The target in these notes is the ChsH2 C-terminal OB-fold domain-containing protein from an actinomycete bacterium. An OB-fold is a small barrel built from β-strands, and here a helical minibinder lies against one face of it. Everything that follows, structures and binding outcomes alike, comes from computer prediction; nothing has been measured at the bench.

Target sequence: MSDAEAPAPPAGLAPAERLAWHAARGEVAYTVDAGGVPVWPPQVGLDWRLSAGRGRIYTMTVMRPRGGEPRNLALIDLDEGLRIMSRVEGGPAAIGDAVSARFDDGVLVFVPA

Starting binder sequence: MDFIEIFYELFKEFEDLTPEEEKPLEKFMDLLEELSEIAKTGKVEDFEKVMSEIRKFVKSIKLSEENKEEFEDFADIVIEYAKEQFDQNRRRRQ

Backbone model:
């Protein structure tokens, strides 16, 4: 768990805007409460941290629409103790597998480690 | 992030949905929006009520068996995530 404050953007960004600003920089950012417990999604008035982007698949389902590519929806437990909704790209994956963050055109996804 | 946006992105790729299948999904998106708001600031009884409505809707939706199974799996993940969000936000309010 990192105790270092995340780099700050120019003033005036709401939490969702700041999260997007971090994503454009390739950073997985989150907020913590006074006790250091991660809070997701980020909330006003809390301190910001950067995640190393490593975690495990907590749960996942694969959807196979007829005219399209298979997609999945996953809940990822990051090592820092937060659970986020995302998807797994880059190959076969199962519940419990280690994954790492990747940004595809500014969008956070996870890939098998 | 907005459950509605995620749901819409995933389900609009089902290119063979009929209007009869698409119309009920609009109701589901309304329920997801309500769930998202209640998870942030709502009471336990309101959260349980919306969750019950979502589960009832999922059981009653008329989709092909293949689409229904995928829809149910998606709903289960969203519900589980919403529960985590609700519990987190409730702890912070205490």
């Amino acid at each position: 768990m990192s105790d270092a404050e995340a780099p700050a953007p120019p003033a005036g960004l709401a939490p969702a805007e700041r999260l997007a600003w971090h994503a454009a920089r390739g950073e997985v950012a989150y907020t913590v409460d006074a006790g250091g417990v991660p809070v997701w999604p980020p909330q006003v008035g809390l301190d910001w941290r950067l995640s190393a982007g490593r975690g495990r698949i907590y749960t996942m389902t694969v959807m196979r629409p007829r005219g399209g590519e298979p997609r999945n929806l996953a809940l990822i437990d990051l090592d820092e103790g937060l659970r986020i909704m995302s998807r797994v790209e880059g190959g076969p994956a199962a519940i419990g597998d280690a994954v790492s963050a990747r940004f595809d055109d500014g969008v956070l996804v996870f890939v098998p480690a | 992030m907005d459950f509605i946006e995620i749901f819409y992105e995933l389900f609009k790729e089902f290119e063979d949905l009929t209007p009869e299948e698409e119309k009920p999904l609009e109701k589901f998106m309304d329920l997801l929006e309500e769930l998202s708001e209640i998870a942030k600031t709502g009471k336990v009884e309101d959260f349980e009520k919306v969750m019950s409505e979502i589960r009832k809707f999922v059981k009653s939706i008329k989709l092909s068996e293949e689409n229904k199974e995928e829809f149910e799996d998606f709903a289960d993940i969203v519900i589980e995530y919403a529960k985590e969000q609700f519990d987190q936000n409730r702890r912070r309010r205490q």

The site mixes two kinds of surface. Its strands offer greasy side chains, including the target's M63, L73, L75 and M85, with Y58 and T61 adding polar groups. Around them sit positive charges: R64 and R66 in a loop, R71, R83 and R87 nearby. The loop holding W40 and Q43 forms one edge. The binder meets this surface mainly with its first and last helices. In the starting model, binder residues L10, F74, I77 and Y81 cover the greasy strip, while E13, D16 and E66 pair with target arginines. This starting design is our first baseline.

The first candidate carries four edits: F14V, E70Y, Q88W and R92F. In the baseline, F14 rests on the target's P65, and E70 touches M63 and R64 and hydrogen-bonds to the backbone of R64. Q88 covers V39 and bonds to the backbone of W40, while R92 reaches V39, L46 and Q43. When the four edits are introduced into the baseline, binding to the target is predicted to decline sharply, so the baseline stays. The model finds no placement it trusts, so no new contacts can be read. A possible reason is that Q88W and R92F trade polar groups for bulky aromatics, but the set can't be untangled.

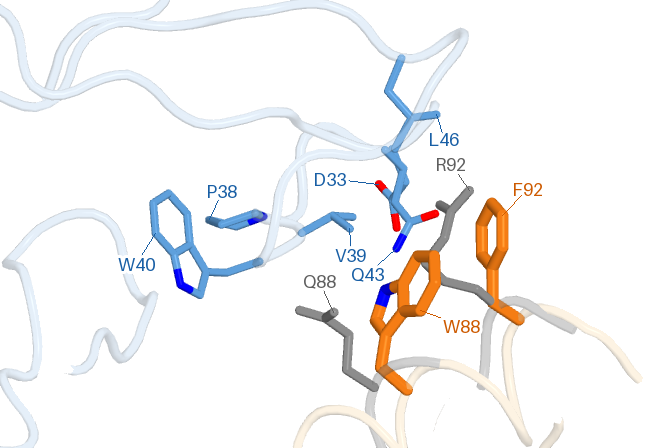
Q88W and R92F on the binder, with the target's D33, P38, V39, W40, Q43 and L46; old side chains are gray, new ones orange and target residues blue. In every panel, a dashed line is a polar contact in that particular model; the text goes by what most predictions agree on, which may be fewer bonds.

The next candidate has a single edit, N67D, on the last helix. N67 makes no lasting contact with the target. The way I see it, N67D is a predicted gain for binding, a plain one, and it joins the baseline. D67 now forms a salt bridge with the target's R66. Binder residue I6 also picks up L73, while Q85 loses its bond to the W40 backbone. The likely reason is simple charge pairing: a new negative group beside a positive one.

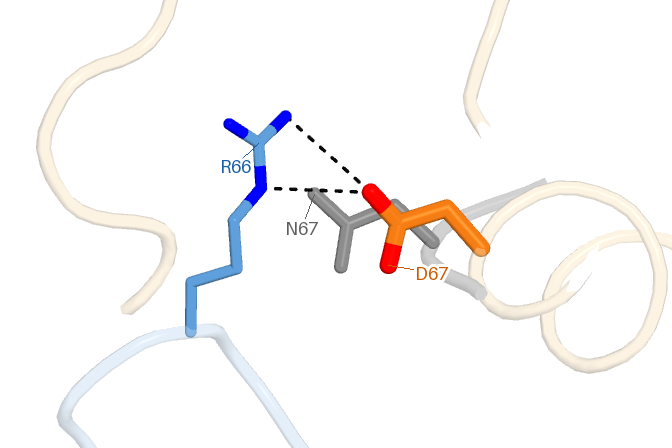
N67D on the binder, with the target's R66.

Now take E70N and E84T together, both on the last helix. E70 lies against M63 and R64 and bonds to the R64 backbone; E84 only grazes the target's R83. After this pair of edits, the binder is expected to show a plain gain in affinity over the baseline, and both are carried forward. N70 keeps all of E70's contacts, T84 rests on R83 and hydrogen-bonds to it, and Q85 regains the W40 backbone. The shorter, uncharged side chains seem to suit their places, though the pair doesn't tell us which edit matters more.

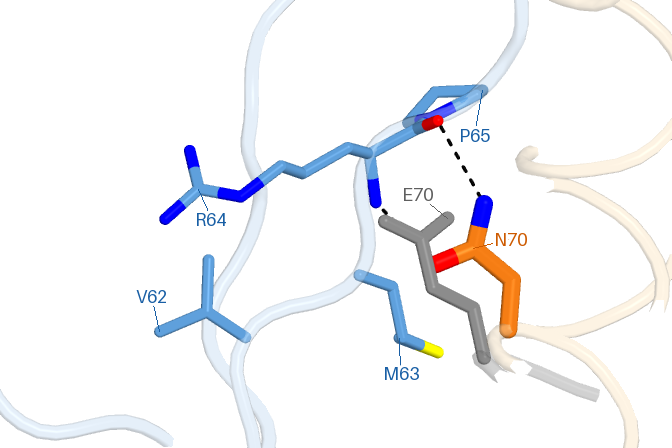
E70N on the binder, with the target's V62, M63, R64 and P65.

The following candidate combines E13L and I77R. E13 pairs with the target's R71 and touches P65. I77 sits in the middle of the greasy strip, against T59, M60, T61, L73 and L75. The model says these edits weaken the interface with the target severely, and the baseline is kept. The whole binder shifts. L13 touches M63 and R71 without a salt bridge, and R77 moves to Y58, T59 and I95, leaving L73 and L75. Probably a charged side chain is a poor match for that greasy patch, and the lost charge at 13 may add to the harm.

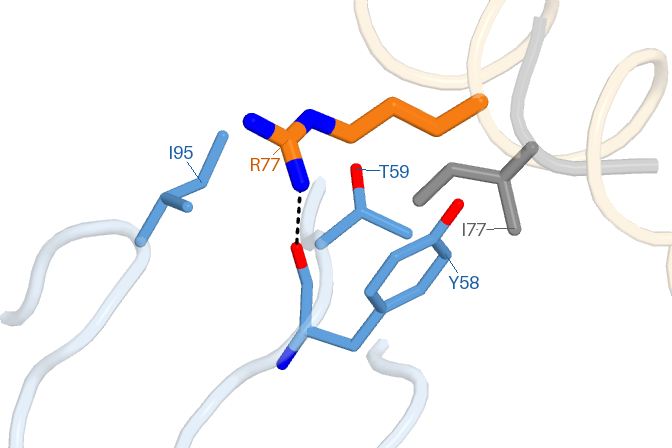
I77R on the binder, with the target's Y58, T59 and I95; the old binder is laid onto the new pose.

Next come Y81W and R91W. Y81 rests against the target's W40, L75 and M85, and R91 forms a salt bridge with D33 and touches V37. This double edit may render the binder far less potent at binding the target than the baseline, by prediction, and it isn't adopted. W81 keeps L75 and M85 but loses W40, while W91 finds no lasting partner. Binder residue E13 also drops its salt bridge with R71. One inference is that tryptophan at 91 cannot replace the charge pairing with D33.

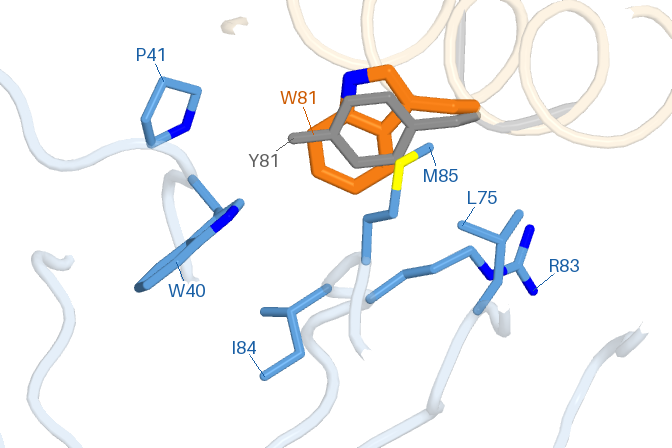
Y81W on the binder, with the target's W40, P41, L75, R83, I84 and M85.

The candidate after that pairs E21Q with D67Y. In the baseline, both E21 and D67 form salt bridges with the target's R66. Together the edits are a predicted loss for binding, of plain size, and the baseline doesn't change. Q21 no longer makes a lasting contact. Y67 still touches R66 and hydrogen-bonds to it, but the negative charge is gone. Contacts from binder residues F14 and E15 to the same loop thin out too. R66 appears to prefer acids to neutral partners, polar or not.

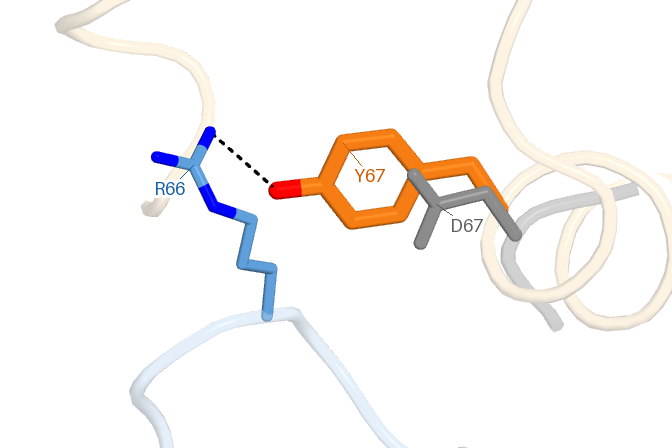
D67Y on the binder, with the target's R66.

Here the edits are F3L, E15N, Y81E and R91S. F3 covers the target's M85, E15 meets R66 and G67 largely through its own backbone, Y81 lies on W40, L75 and M85, and R91 pairs with D33. When all four enter the baseline, binding to the target is predicted to decline by a large margin, and none is kept. The model again gives no reliable placement, so new contacts can't be described. Putting a negative charge at 81, among greasy neighbors, is a plausible contributor, but only one of four.

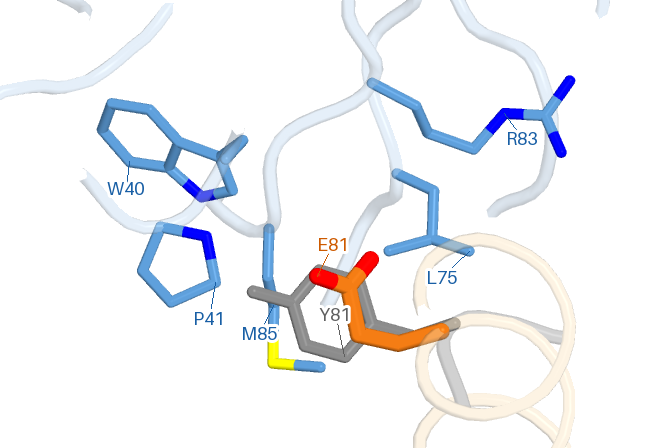
Y81E on the binder, with the target's W40, P41, L75, R83 and M85.

Another four-part candidate brings L10Q, D73E, F74M and E80D. L10 touches M63 and P65, D73 bonds to T61, F74 covers M63 and L73, and E80 bonds to Y58. The way I see it, this set is a predicted loss for binding, plain rather than extreme, and the baseline stands. Q10 makes only glancing contacts, M74 gives up L73, and D80 loses its bond to Y58. E73, by contrast, keeps everything D73 had. Polar Q10 likely gains little from greasy M63, though its share of the loss is unknown.

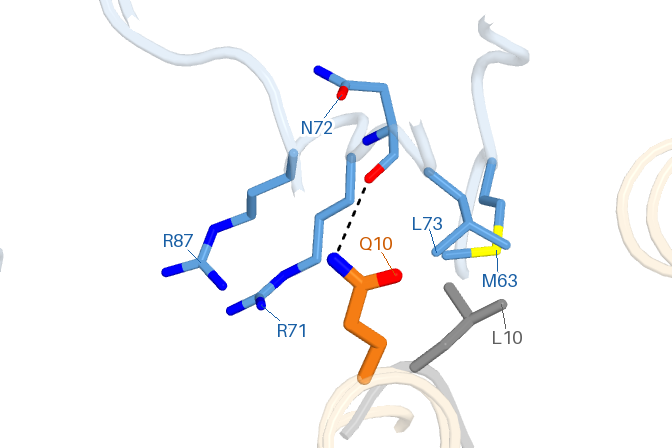
L10Q on the binder, with the target's M63, R71, N72, L73 and R87; the old binder is laid onto the new pose.

Consider E80Y with Q85W. E80 bonds to the target's Y58, and Q85 to the backbone of W40. After these edits, the binder is predicted to show a large loss in affinity relative to the baseline, so neither is retained. Locally the contacts look richer: Y80 keeps the bond to Y58 and adds L75, and W85 keeps the W40 backbone and adds P41. Yet the binder shifts, and F3, L10 and E13 lose touch with M85, M63 and P65. The added aromatic bulk may force that shift.

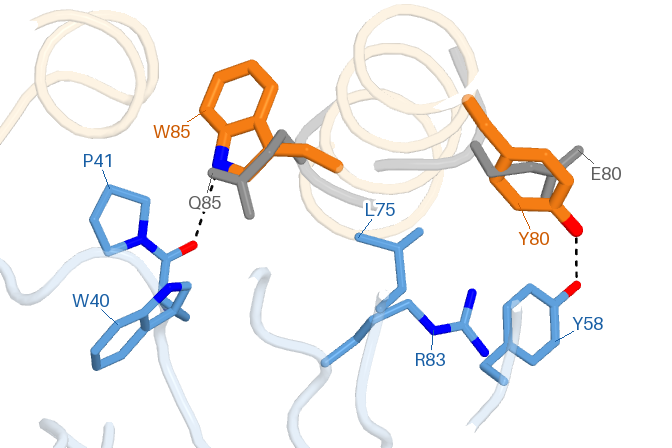
E80Y and Q85W on the binder, with the target's W40, P41, Y58, L75 and R83.

The edits now are I6F, E13D, I77V and Q85N. I6 rests on the target's M85, E13 pairs with R71, I77 fills the greasy strip, and Q85 bonds to the W40 backbone. The model says this set leaves the interface with the target about as strong as before; with no clear gain, the baseline remains. F6 spreads over M63, R71, N72 and L73, D13 keeps its salt bridge, and V77 loses only M60. N85 makes just slight contact with W40. The conservative swaps at 13 and 77 keep their charge and greasy character, which fits the small net change.

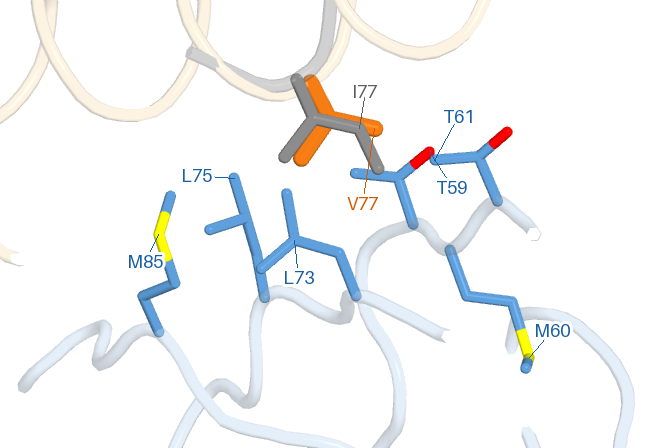
I77V on the binder, with the target's T59, M60, T61, L73, L75 and M85.

Now L63F, E80Y, Y81L and T84L go in together. L63 makes only faint contact with R66, E80 bonds to Y58, Y81 covers W40, L75 and M85, and T84 bonds to R83. The set may render the binder far less potent at binding the target than the baseline, the prediction suggests, and it is set aside. With no dependable placement, there are no new contacts to read. Both Y81L and T84L remove polar groups, which may matter, but the cause stays open.

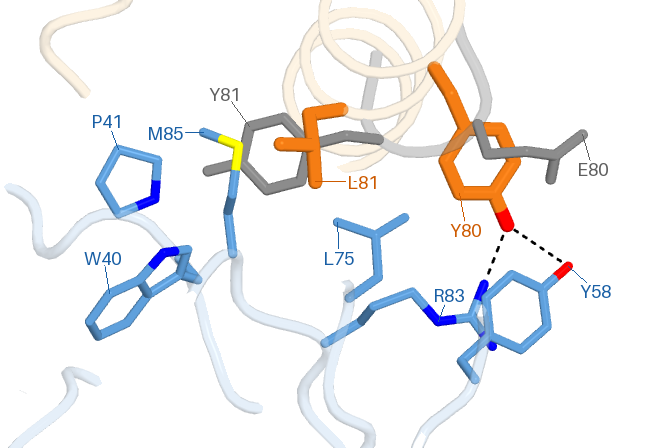
Y81L and E80Y on the binder, with the target's W40, P41, Y58, L75, R83 and M85.

This candidate has E15Q, L17E, N70E and Q88V. E15 holds R66 and G67, L17 skims R66, N70 touches M63 and R64 and bonds to the R64 backbone, and Q88 covers V39 and bonds to the W40 backbone. As a set, the edits are a predicted loss for binding, and a heavy one; the baseline is unchanged. E17 does gain a salt bridge with R66, but Q15 loses its contacts, E21 loses its own R66 pairing, and V88 hardly meets the target. V88 cannot make the side-chain hydrogen bond that Q88 made, a likely part of the cost.

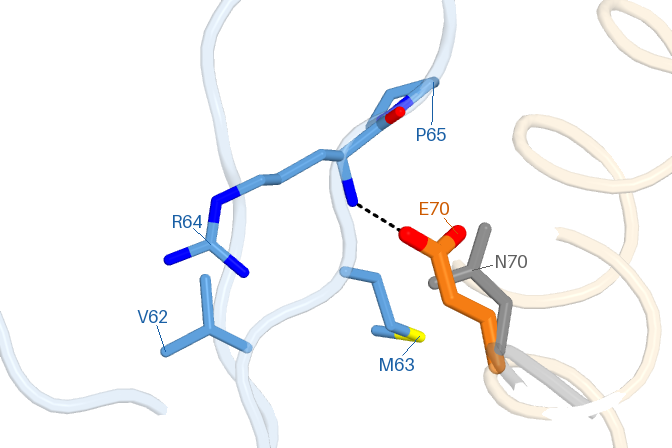
N70E on the binder, with the target's V62, M63, R64 and P65.

Four edits come next: I6E, E15K, E45K and I77V. I6 rests on M85, E15 meets R66 and G67, E45 has no lasting target contact, and I77 lies on T59, M60, T61, L73 and L75. When they are introduced into the baseline, binding to the target is predicted to improve plainly, and all four are carried forward. E6 forms salt bridges with the target's R71 and R87 and touches L73. K15 keeps the backbone-made contacts of E15, K45 still touches nothing, and V77 holds T61, L73 and L75. E6's charge pairing is the clearest new feature, but the set doesn't isolate it.

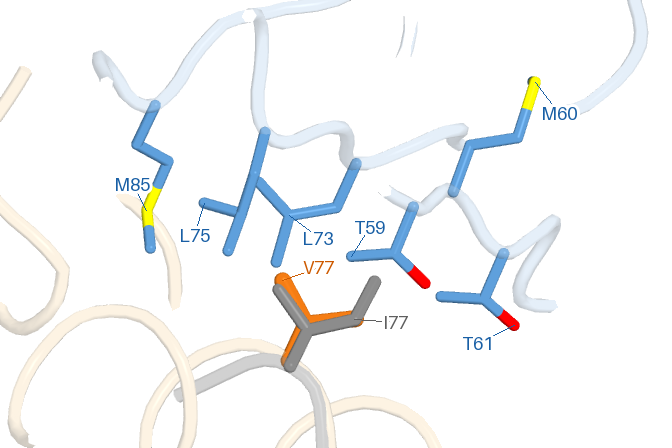
I77V on the binder, with the target's T59, M60, T61, L73, L75 and M85.

On this updated baseline, the edits are F3M, E21D, D67E and D73E. F3 covers M85, E21 and D67 both pair with R66, and D73 bonds to T61. The way I see it, this set is a predicted loss for binding, and a large one, so the baseline holds. M3 actually touches more, reaching L73, M85 and S86, and E73 keeps its T61 contacts. But D21 and E67 both lose R66. Charge alone is evidently not enough; side-chain length probably matters as well.

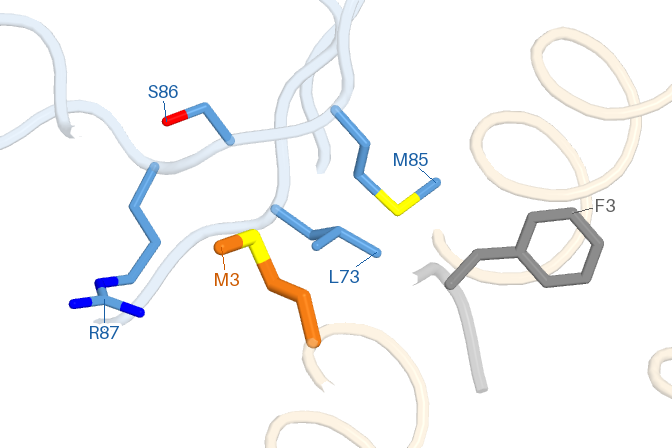
F3M on the binder, with the target's L73, M85, S86 and R87; the old binder is laid onto the new pose.

The next pair is E6D and L10F. E6 bridges the target's R71 and R87, and L10 lies on M63, P65 and R71. After the two edits, the binder is expected to show a large loss in affinity relative to the baseline, which therefore stays. D6 touches M85 but neither arginine, and F10 keeps only R71. E13 also loses its bonds to the backbone of G68 and E69. The shorter acid probably falls short of the arginines, though L10F may share the blame.

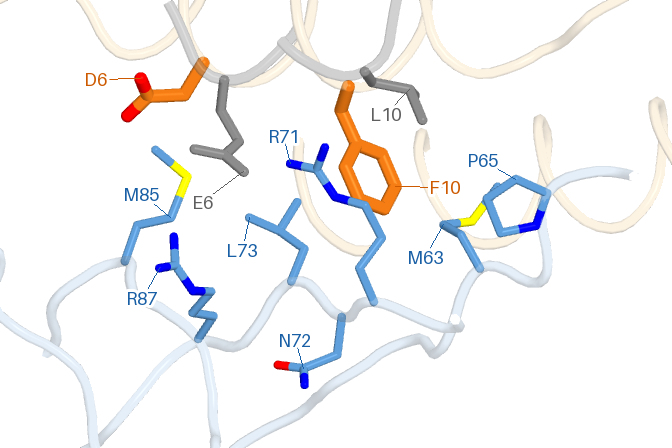
L10F and E6D on the binder, with the target's M63, P65, R71, N72, L73, M85 and R87.

Last in this series is E9K alone. E9 rests against the target's R71. The model says E9K weakens the interface with the target greatly, and the baseline is retained. K9 makes no lasting contact, and E6 loses L73 and both its salt bridges, although E13 regains one with R71. Like charges repel, so a lysine near this arginine is a reasonable explanation, and here no other edit confuses the picture.

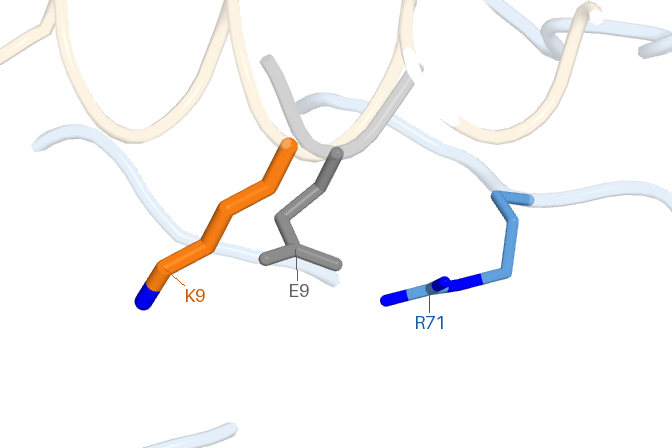
E9K on the binder, with the target's R71.

The best design overall is therefore the baseline that took in I6E, E15K, E45K and I77V on top of N67D, E70N and E84T. It is predicted to bind far better than the starting design.

Final binder sequence: MDFIEEFYELFKEFKDLTPEEEKPLEKFMDLLEELSEIAKTGKVKDFEKVMSEIRKFVKSIKLSEEDKENFEDFADVVIEYAKTQFDQNRRRRQ

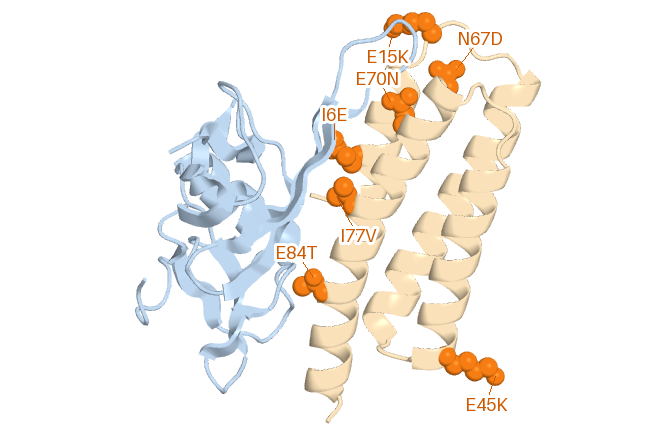
The whole final complex, with the target pale blue, the binder pale orange, and side chains that differ from the start shown as orange spheres.

What does this target want from a binder? The predictions favor acids facing its arginines. D67 is the best-supported choice, since N67D was tested alone; E21 shares R66 with it, and changes at either position came with losses. Near R71, E9 should stay negative, as E9K shows on its own, and E6 looks favorable for R71 and R87, though it arrived in company.

Along the greasy strip, the predictions favor L10, F74 and a medium-sized aliphatic at 77. Valine there sits in one set that held level and one that improved, while arginine sits in a large loss. Y81 is worth keeping: tryptophan, glutamate and leucine all appear in heavily losing sets, though never alone. At the edges, small polar side chains look suitable: N70 by the R64 backbone, T84 by R83, and Q88 by the W40 backbone.

What to avoid, then, is positive charge near R71, charge in the greasy center, and extra aromatic bulk at 80, where tyrosine appears only in large losses. Don't judge a candidate by its local contacts alone, either: some edits add contacts at their own position while the wider interface slips. Where edits came together, treat these lessons as leanings to test one at a time.